The binder in this run, an antibody Fv, covered a mostly helical surface of the polymerase beta nucleotidyltransferase domain-containing protein from a Spirochaetota bacterium. Its heavy chain lay across a short strand and nearby helices, while its light chain ran along a helix bearing both hydrophobic and charged side chains. All structures and binding outcomes here came from prediction, not measurement.

Target: MKGINDRLQVIKKALENEPLIELALVYGSTARGDYRPDSDADIAVAGKKKFSISTLADIAVRIEKQTGITIDIIDLYSSEGLILYESICGIPLVDNPPLRTEFTIKALGFKEDFLPQLNALKLERARRFSSGY

Starting Fv: VH: DVQLQESGPSLVKPSQTLSLTCSVTGDSFRIGFWSWIRKFPGNRLEYMGYVHSVGYTQYNPSLKSRISITRDTSKNQYYLDLNSVTTEDTATYYCANQFFDYWGQGTLVTVSA VL: DIVLTQSPATLSVTPGNSVSLSCRASQSVRKYLHWYQQKSHESPRLLIKAASILNSGIPSRFSGSGSGTDFTLSINSVETEDFGMYFCQQLSSYPYTFGGGTKLEIK

Residues are numbered sequentially along each chain, not by an antibody scheme. Binder residues are marked heavy or light, and all others belong to the target.

## Mutant 1

Heavy D101→N + light L91→F was predicted to diminish binding sharply relative to the starting design, the initial lead. Heavy D101 in CDR-H3 had formed a salt bridge with K111, which neutral asparagine cannot do. Light L91 in CDR-L3 had hydrogen-bonded to T101 through its backbone. The mutant could not be placed reliably, and neither change could be singled out.

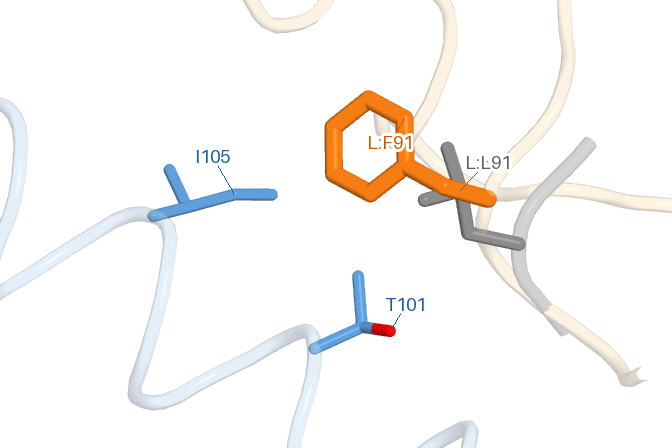
Light L91→F beside T101 and I105, with the old side chain gray, the new one orange and target residues blue. In every panel, a dashed line is a polar contact in that particular model; the discussion ignores those that don't recur across predictions.

## Mutant 2

Heavy F33→Y + heavy F99→L was strongly disfavored by the calculation. Heavy F33 in CDR-H1 had rested on P92, and heavy F99 in CDR-H3 against Y85, I88, C89, T104 and L108. No trustworthy complex emerged. Leucine may have covered that largely hydrophobic patch poorly, though the tyrosine's added hydroxyl could also have contributed.

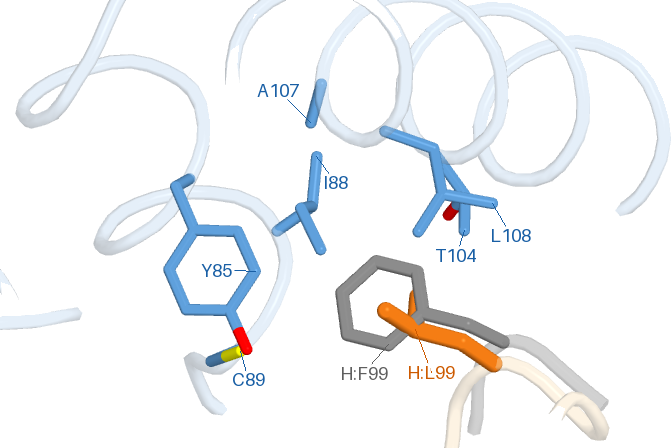
Heavy F99→L among target Y85, I88, C89, T104 and L108.

## Mutant 3

Heavy Y56→W was expected to enhance affinity, and it became the current lead. In CDR-H2, tyrosine had contacted I4, I91 and P92. Tryptophan kept I91 and traded the others for L8 and L93, while heavy H52 and V54 gained contact with A31. The larger indole probably bridged the hydrophobic side chains of helix and strand more effectively.

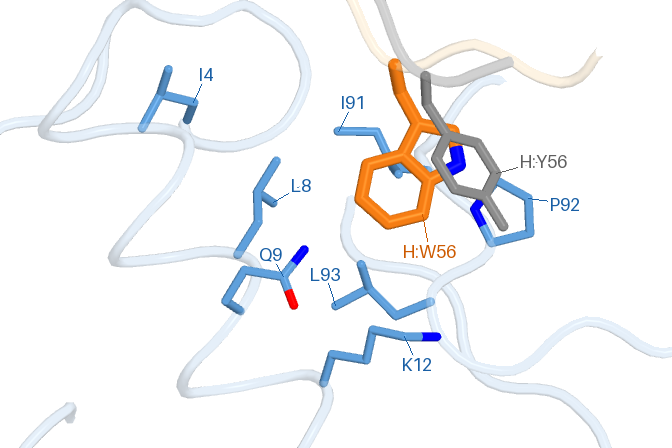
Heavy Y56→W near target I4, L8, I91, P92 and L93.

## Mutant 4

With heavy F99→R, predicted binding was far weaker. The phenyl ring had occupied the patch between Y85 and L108, by now touching K111 too, whereas arginine gave no dependable pose. A positive charge among hydrophobic residues, close to a lysine, was probably costly.

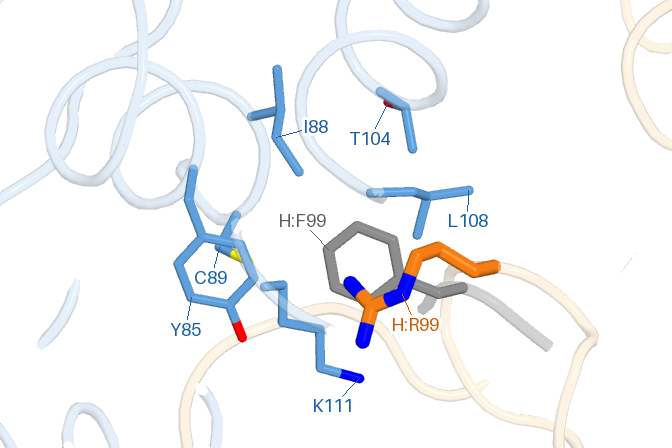
Heavy F99→R with target Y85, I88, C89, L108 and K111.

## Mutant 5

Heavy Q58→Y was predicted to bind more weakly. This CDR-H2 glutamine had only grazed D95, and tyrosine found no stable partner. Light Y94 gained contacts with P97 and R100, but heavy H52 and V54 lost A31, and heavy V54 also lost R32. The ring may have unsettled its neighbors without contributing anything itself.

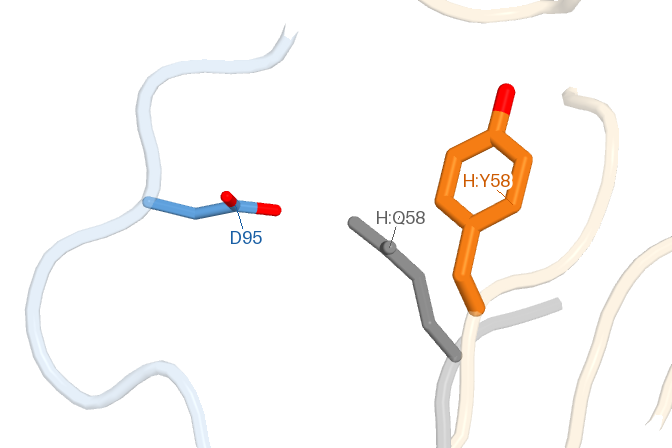
Heavy Q58→Y near target D95.

## Mutant 6

Heavy V54→T + light S92→Y left predicted binding about the same, so the lead stood. In CDR-H2, threonine, shaped like valine but more polar, kept A31 and I91 and lost R32. In CDR-L3, serine had brushed P97 and P98, whereas tyrosine settled against P98. The changes may have been individually neutral or may have offset each other.

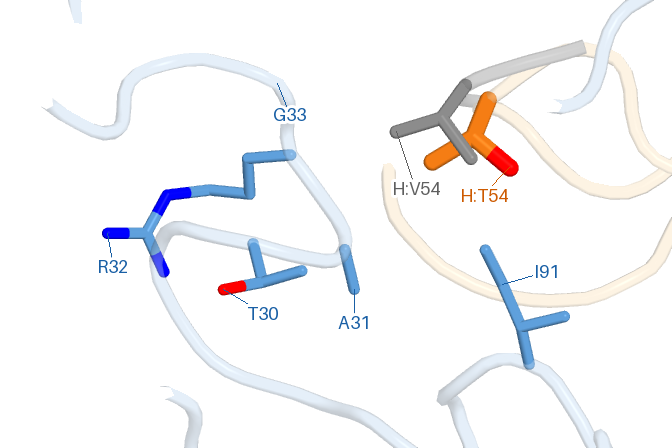
Heavy V54→T beside target A31, R32 and I91.

## Mutant 7

Light Y94→P made little difference to expected affinity and was not kept. Proline in CDR-L3 sat against P97, which tyrosine had scarcely reached, and light S56 gained a hydrogen bond to E112. However, heavy H52 and V54 lost A31 and heavy W56 lost L8, perhaps cancelling those gains.

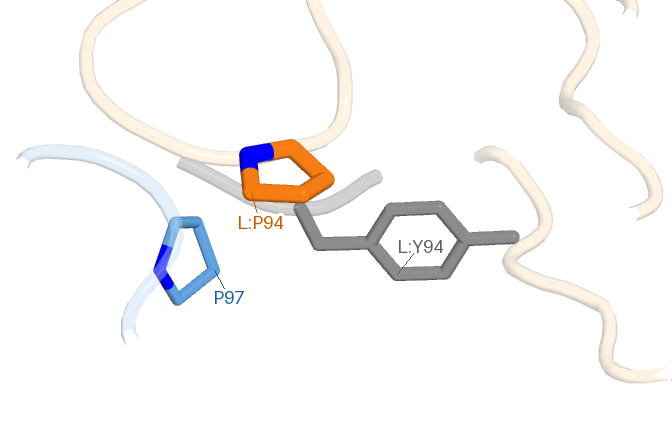
Light Y94→P next to target P97.

## Mutant 8

Heavy D27→T + light K49→H was expected to reduce affinity. The CDR-H1 change merely swapped a faint contact with N119 for one with K122. Light K49, a framework residue, had lain on L108 and formed a salt bridge with E112. The shorter, mostly neutral histidine touched L108 and G109 but lost that bridge. The pose also shifted, and heavy H52 lost its hydrogen bond to the C89 backbone. The missing charge was a plausible cause, though it was not tested alone.

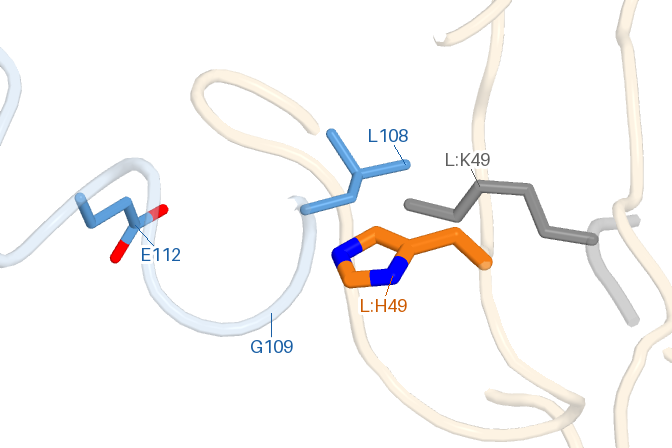
Light K49→H with target L108, G109 and E112.

## Mutant 9

Heavy F99→M was predicted to diminish binding. Methionine retained Y85, T104 and L108 but gave up I88, C89 and K111. Hydrophobicity alone seemed insufficient here, since a slim, flexible chain covered less of the patch than the ring had.

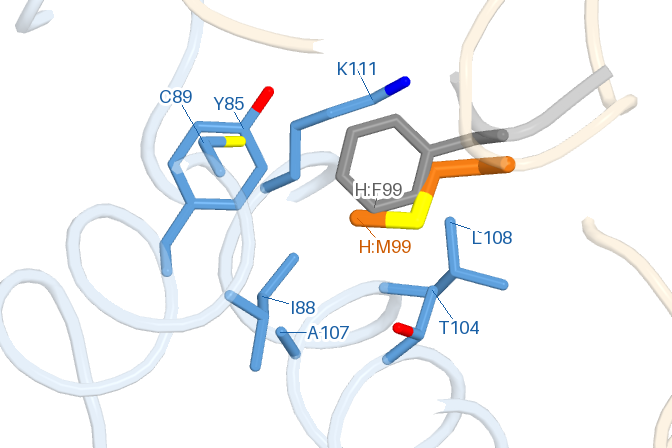
Heavy F99→M amid target Y85, I88, C89, T104, L108 and K111.

## Mutant 10

Light L91→F, this time alone, was disfavored by the calculation. The backbone hydrogen bond to T101 survived and the ring added packing there, but light K49 lost L108. Extra bulk may have disturbed the fit along the helix. The complex remained plausible, hinting that heavy D101→N had contributed to the larger predicted loss in mutant 1.

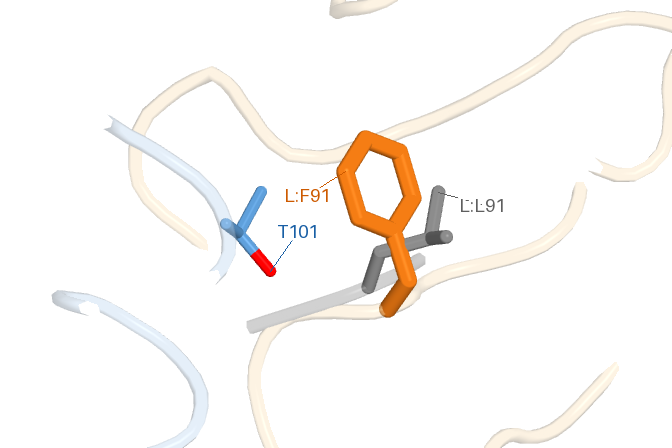
Light L91→F against target T101.

## Mutant 11

Light L91→A + light S92→Y was predicted to boost binding, and both changes entered the current lead. Alanine preserved the backbone hydrogen bond and also packed against T101, while tyrosine turned a glancing contact with P98 into a firm one. Heavy V54 gained I4 but lost A31 and R32, and heavy F33 lost P92.

Aromatic rings stack well on proline, yet this tyrosine had brought no predicted gain alongside heavy V54→T. A small neighbor may have let CDR-L3 sit more snugly, but neither change was isolated.

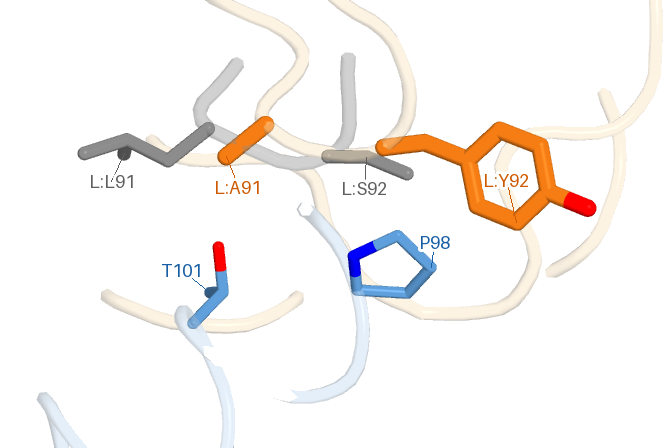
Light L91→A and S92→Y beside target P98 and T101.

## Mutant 12

For light S93→L, predicted binding was weaker. Both serine and leucine at this CDR-L3 position only skimmed P97, so the contacts did not explain the result.

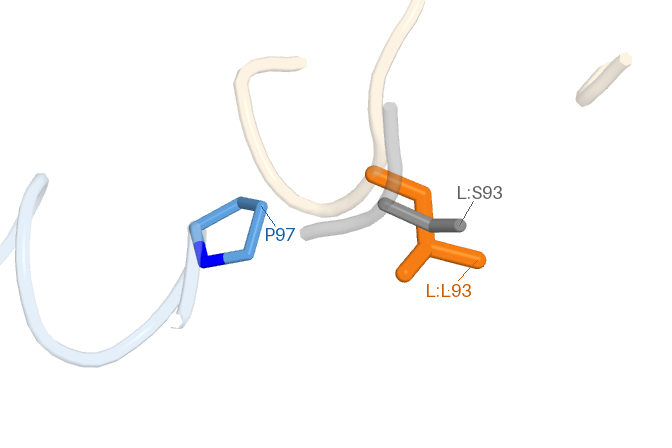
Light S93→L near target P97.

## Mutant 13

Light N55→H + light Y96→P was favored by the calculation and took over as the current lead. In CDR-L2, asparagine had hardly reached L108 and E112, whereas histidine hydrogen-bonded to E112. In CDR-L3, proline gave up tyrosine's marginal contact with R100. A donor for the glutamate offered the most visible explanation, although proline might also have helped by stiffening its loop.

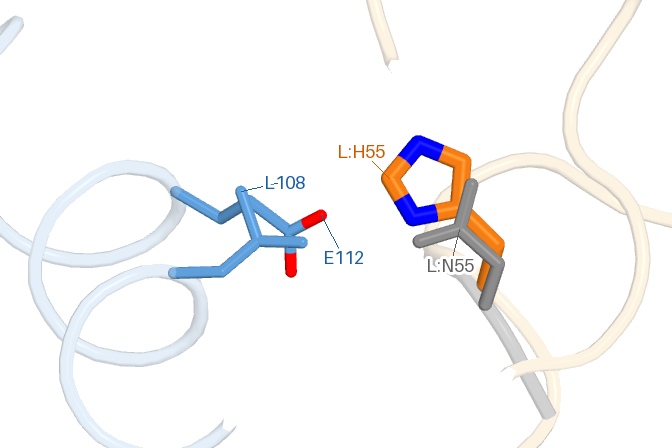
Light N55→H with target L108 and E112.

## Mutant 14

Heavy F99→Y + light S93→G was predicted to bind more weakly. Tyrosine kept Y85, T104 and L108 but lost I88, C89 and K111, while glycine, like serine, stayed at the fringe of P97. Heavy Q98 also lost C89, and light Y32 its hydrogen bond to E102. The hydroxyl may have suited the hydrophobic patch poorly, or glycine may have loosened CDR-L3.

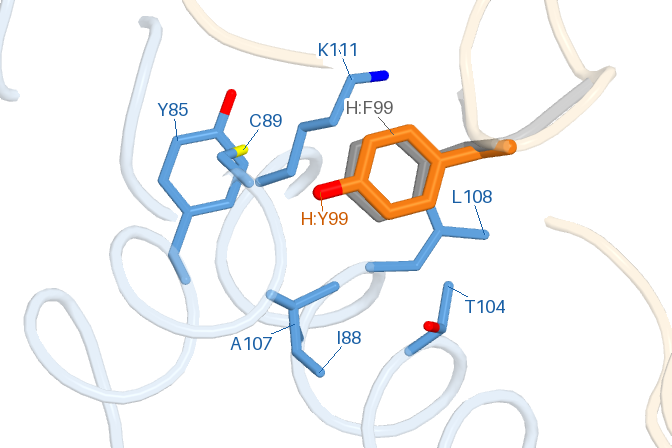
Heavy F99→Y among target Y85, I88, C89, T104, L108 and K111.

## Mutant 15

Heavy F29→L + light R30→E left expected affinity essentially unchanged and was not carried forward. Leucine in CDR-H1 lost the ring's contacts with L115 and N119, and glutamate in CDR-L1 lost arginine's slight touch on P98. New hydrogen bonds, from heavy H52 and S53 to the backbones of G90 and A31 respectively, may have compensated.

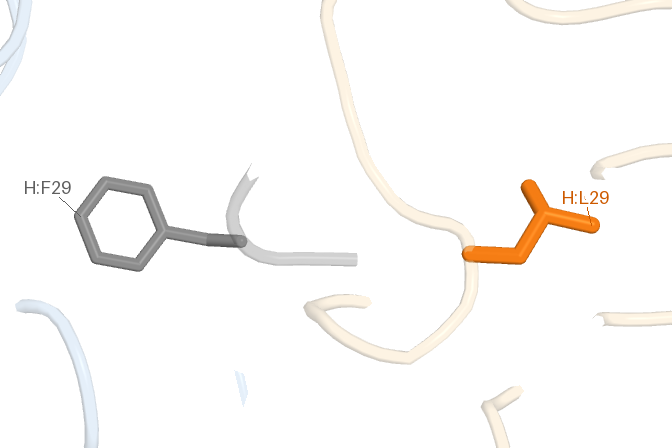
Heavy F29→L, with the old binder laid onto the new pose and no target residue close enough to draw.

## Mutant 16

Heavy S28→V + heavy F99→V was expected to reduce affinity. In CDR-H1, valine lacked the hydroxyl for serine's hydrogen bond to N119. In CDR-H3, the short valine reached only T104 and L108, leaving Y85, I88, C89 and K111. Either loss could have accounted for the outcome.

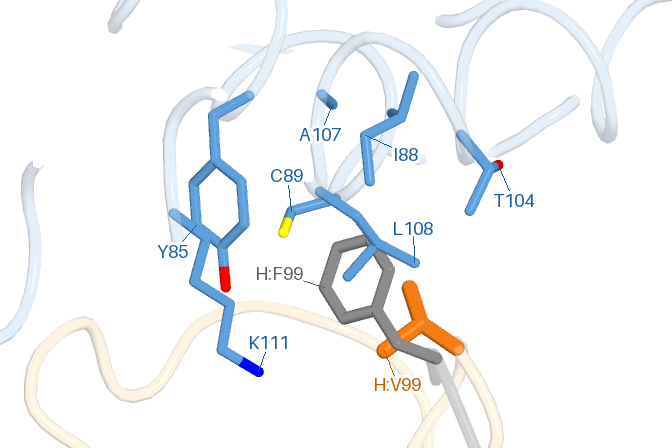
Heavy F99→V with target Y85, I88, C89, T104, L108 and K111.

## Mutant 17

Heavy I31→F + heavy F33→E was disfavored by the calculation. In CDR-H1, isoleucine had nestled against R32 and C89, but the larger phenylalanine made only faint contacts with them and Y85. Glutamate formed a salt bridge with R100, which heavy F33 had merely grazed. Heavy V54 lost I4 and heavy Q98 lost C89, so the new charge pair apparently did not repay the lost packing.

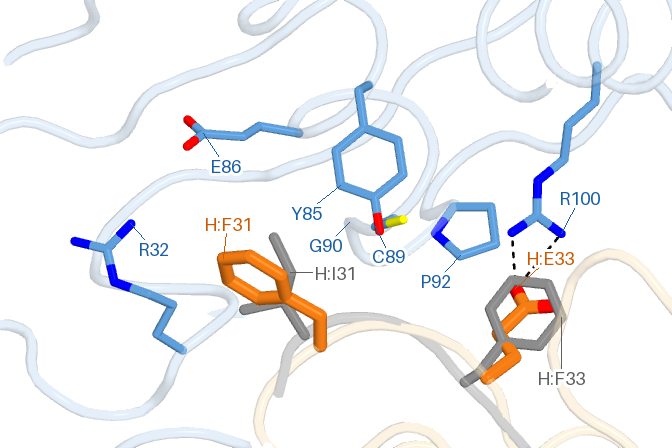
Heavy I31→F and F33→E near target R32, Y85, C89 and R100.

## The resulting design

The best design was mutant 13, carrying heavy Y56→W + light N55→H + light L91→A + light S92→Y + light Y96→P. It was predicted to bind far more tightly than the start, with a confidently modelled interface.

Final Fv: VH: DVQLQESGPSLVKPSQTLSLTCSVTGDSFRIGFWSWIRKFPGNRLEYMGYVHSVGWTQYNPSLKSRISITRDTSKNQYYLDLNSVTTEDTATYYCANQFFDYWGQGTLVTVSA VL: DIVLTQSPATLSVTPGNSVSLSCRASQSVRKYLHWYQQKSHESPRLLIKAASILHSGIPSRFSGSGSGTDFTLSINSVETEDFGMYFCQQAYSYPPTFGGGTKLEIK

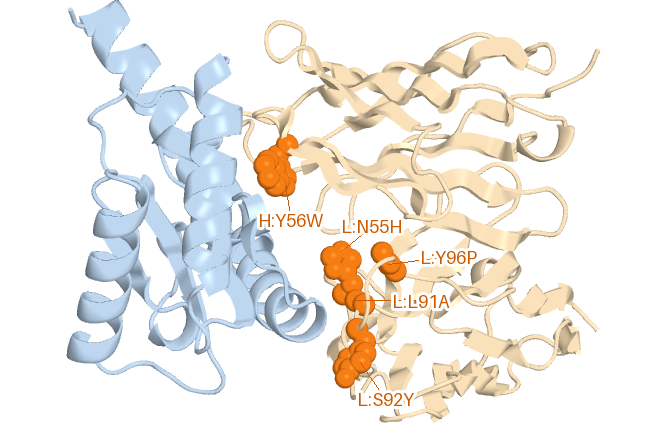
The whole final complex, with the target pale blue, the binder pale orange and side chains that differ from the start as orange spheres.

## What this target wants

The predictions favored two aromatic anchors. One was phenylalanine at heavy 99, covering Y85, I88, C89, T104 and L108. Every mutant replacing it fared worse, although only arginine and methionine were tested alone. The other was tryptophan at heavy 56, which finally lay against L8, Q9, K12, I91 and L93.

Around these, the favored design kept polar partners: heavy H52 and Q98 for the backbones of C89 and I88, heavy S28 for N119, acidic heavy D101 for K111, light Y32 for E102 and light H55 for E112. Along the helix, the calculations preferred a small residue at light 91, its backbone bonded to T101, together with an aromatic at light 92 on P98.

The predictions argued against charged or slimmer side chains at heavy 99, aromatic bulk at light 91 or heavy 58, and leucine at light 93. Less certainly, since these changes came in pairs, they discouraged removing the charges of heavy D101 and light K49 or enlarging heavy I31.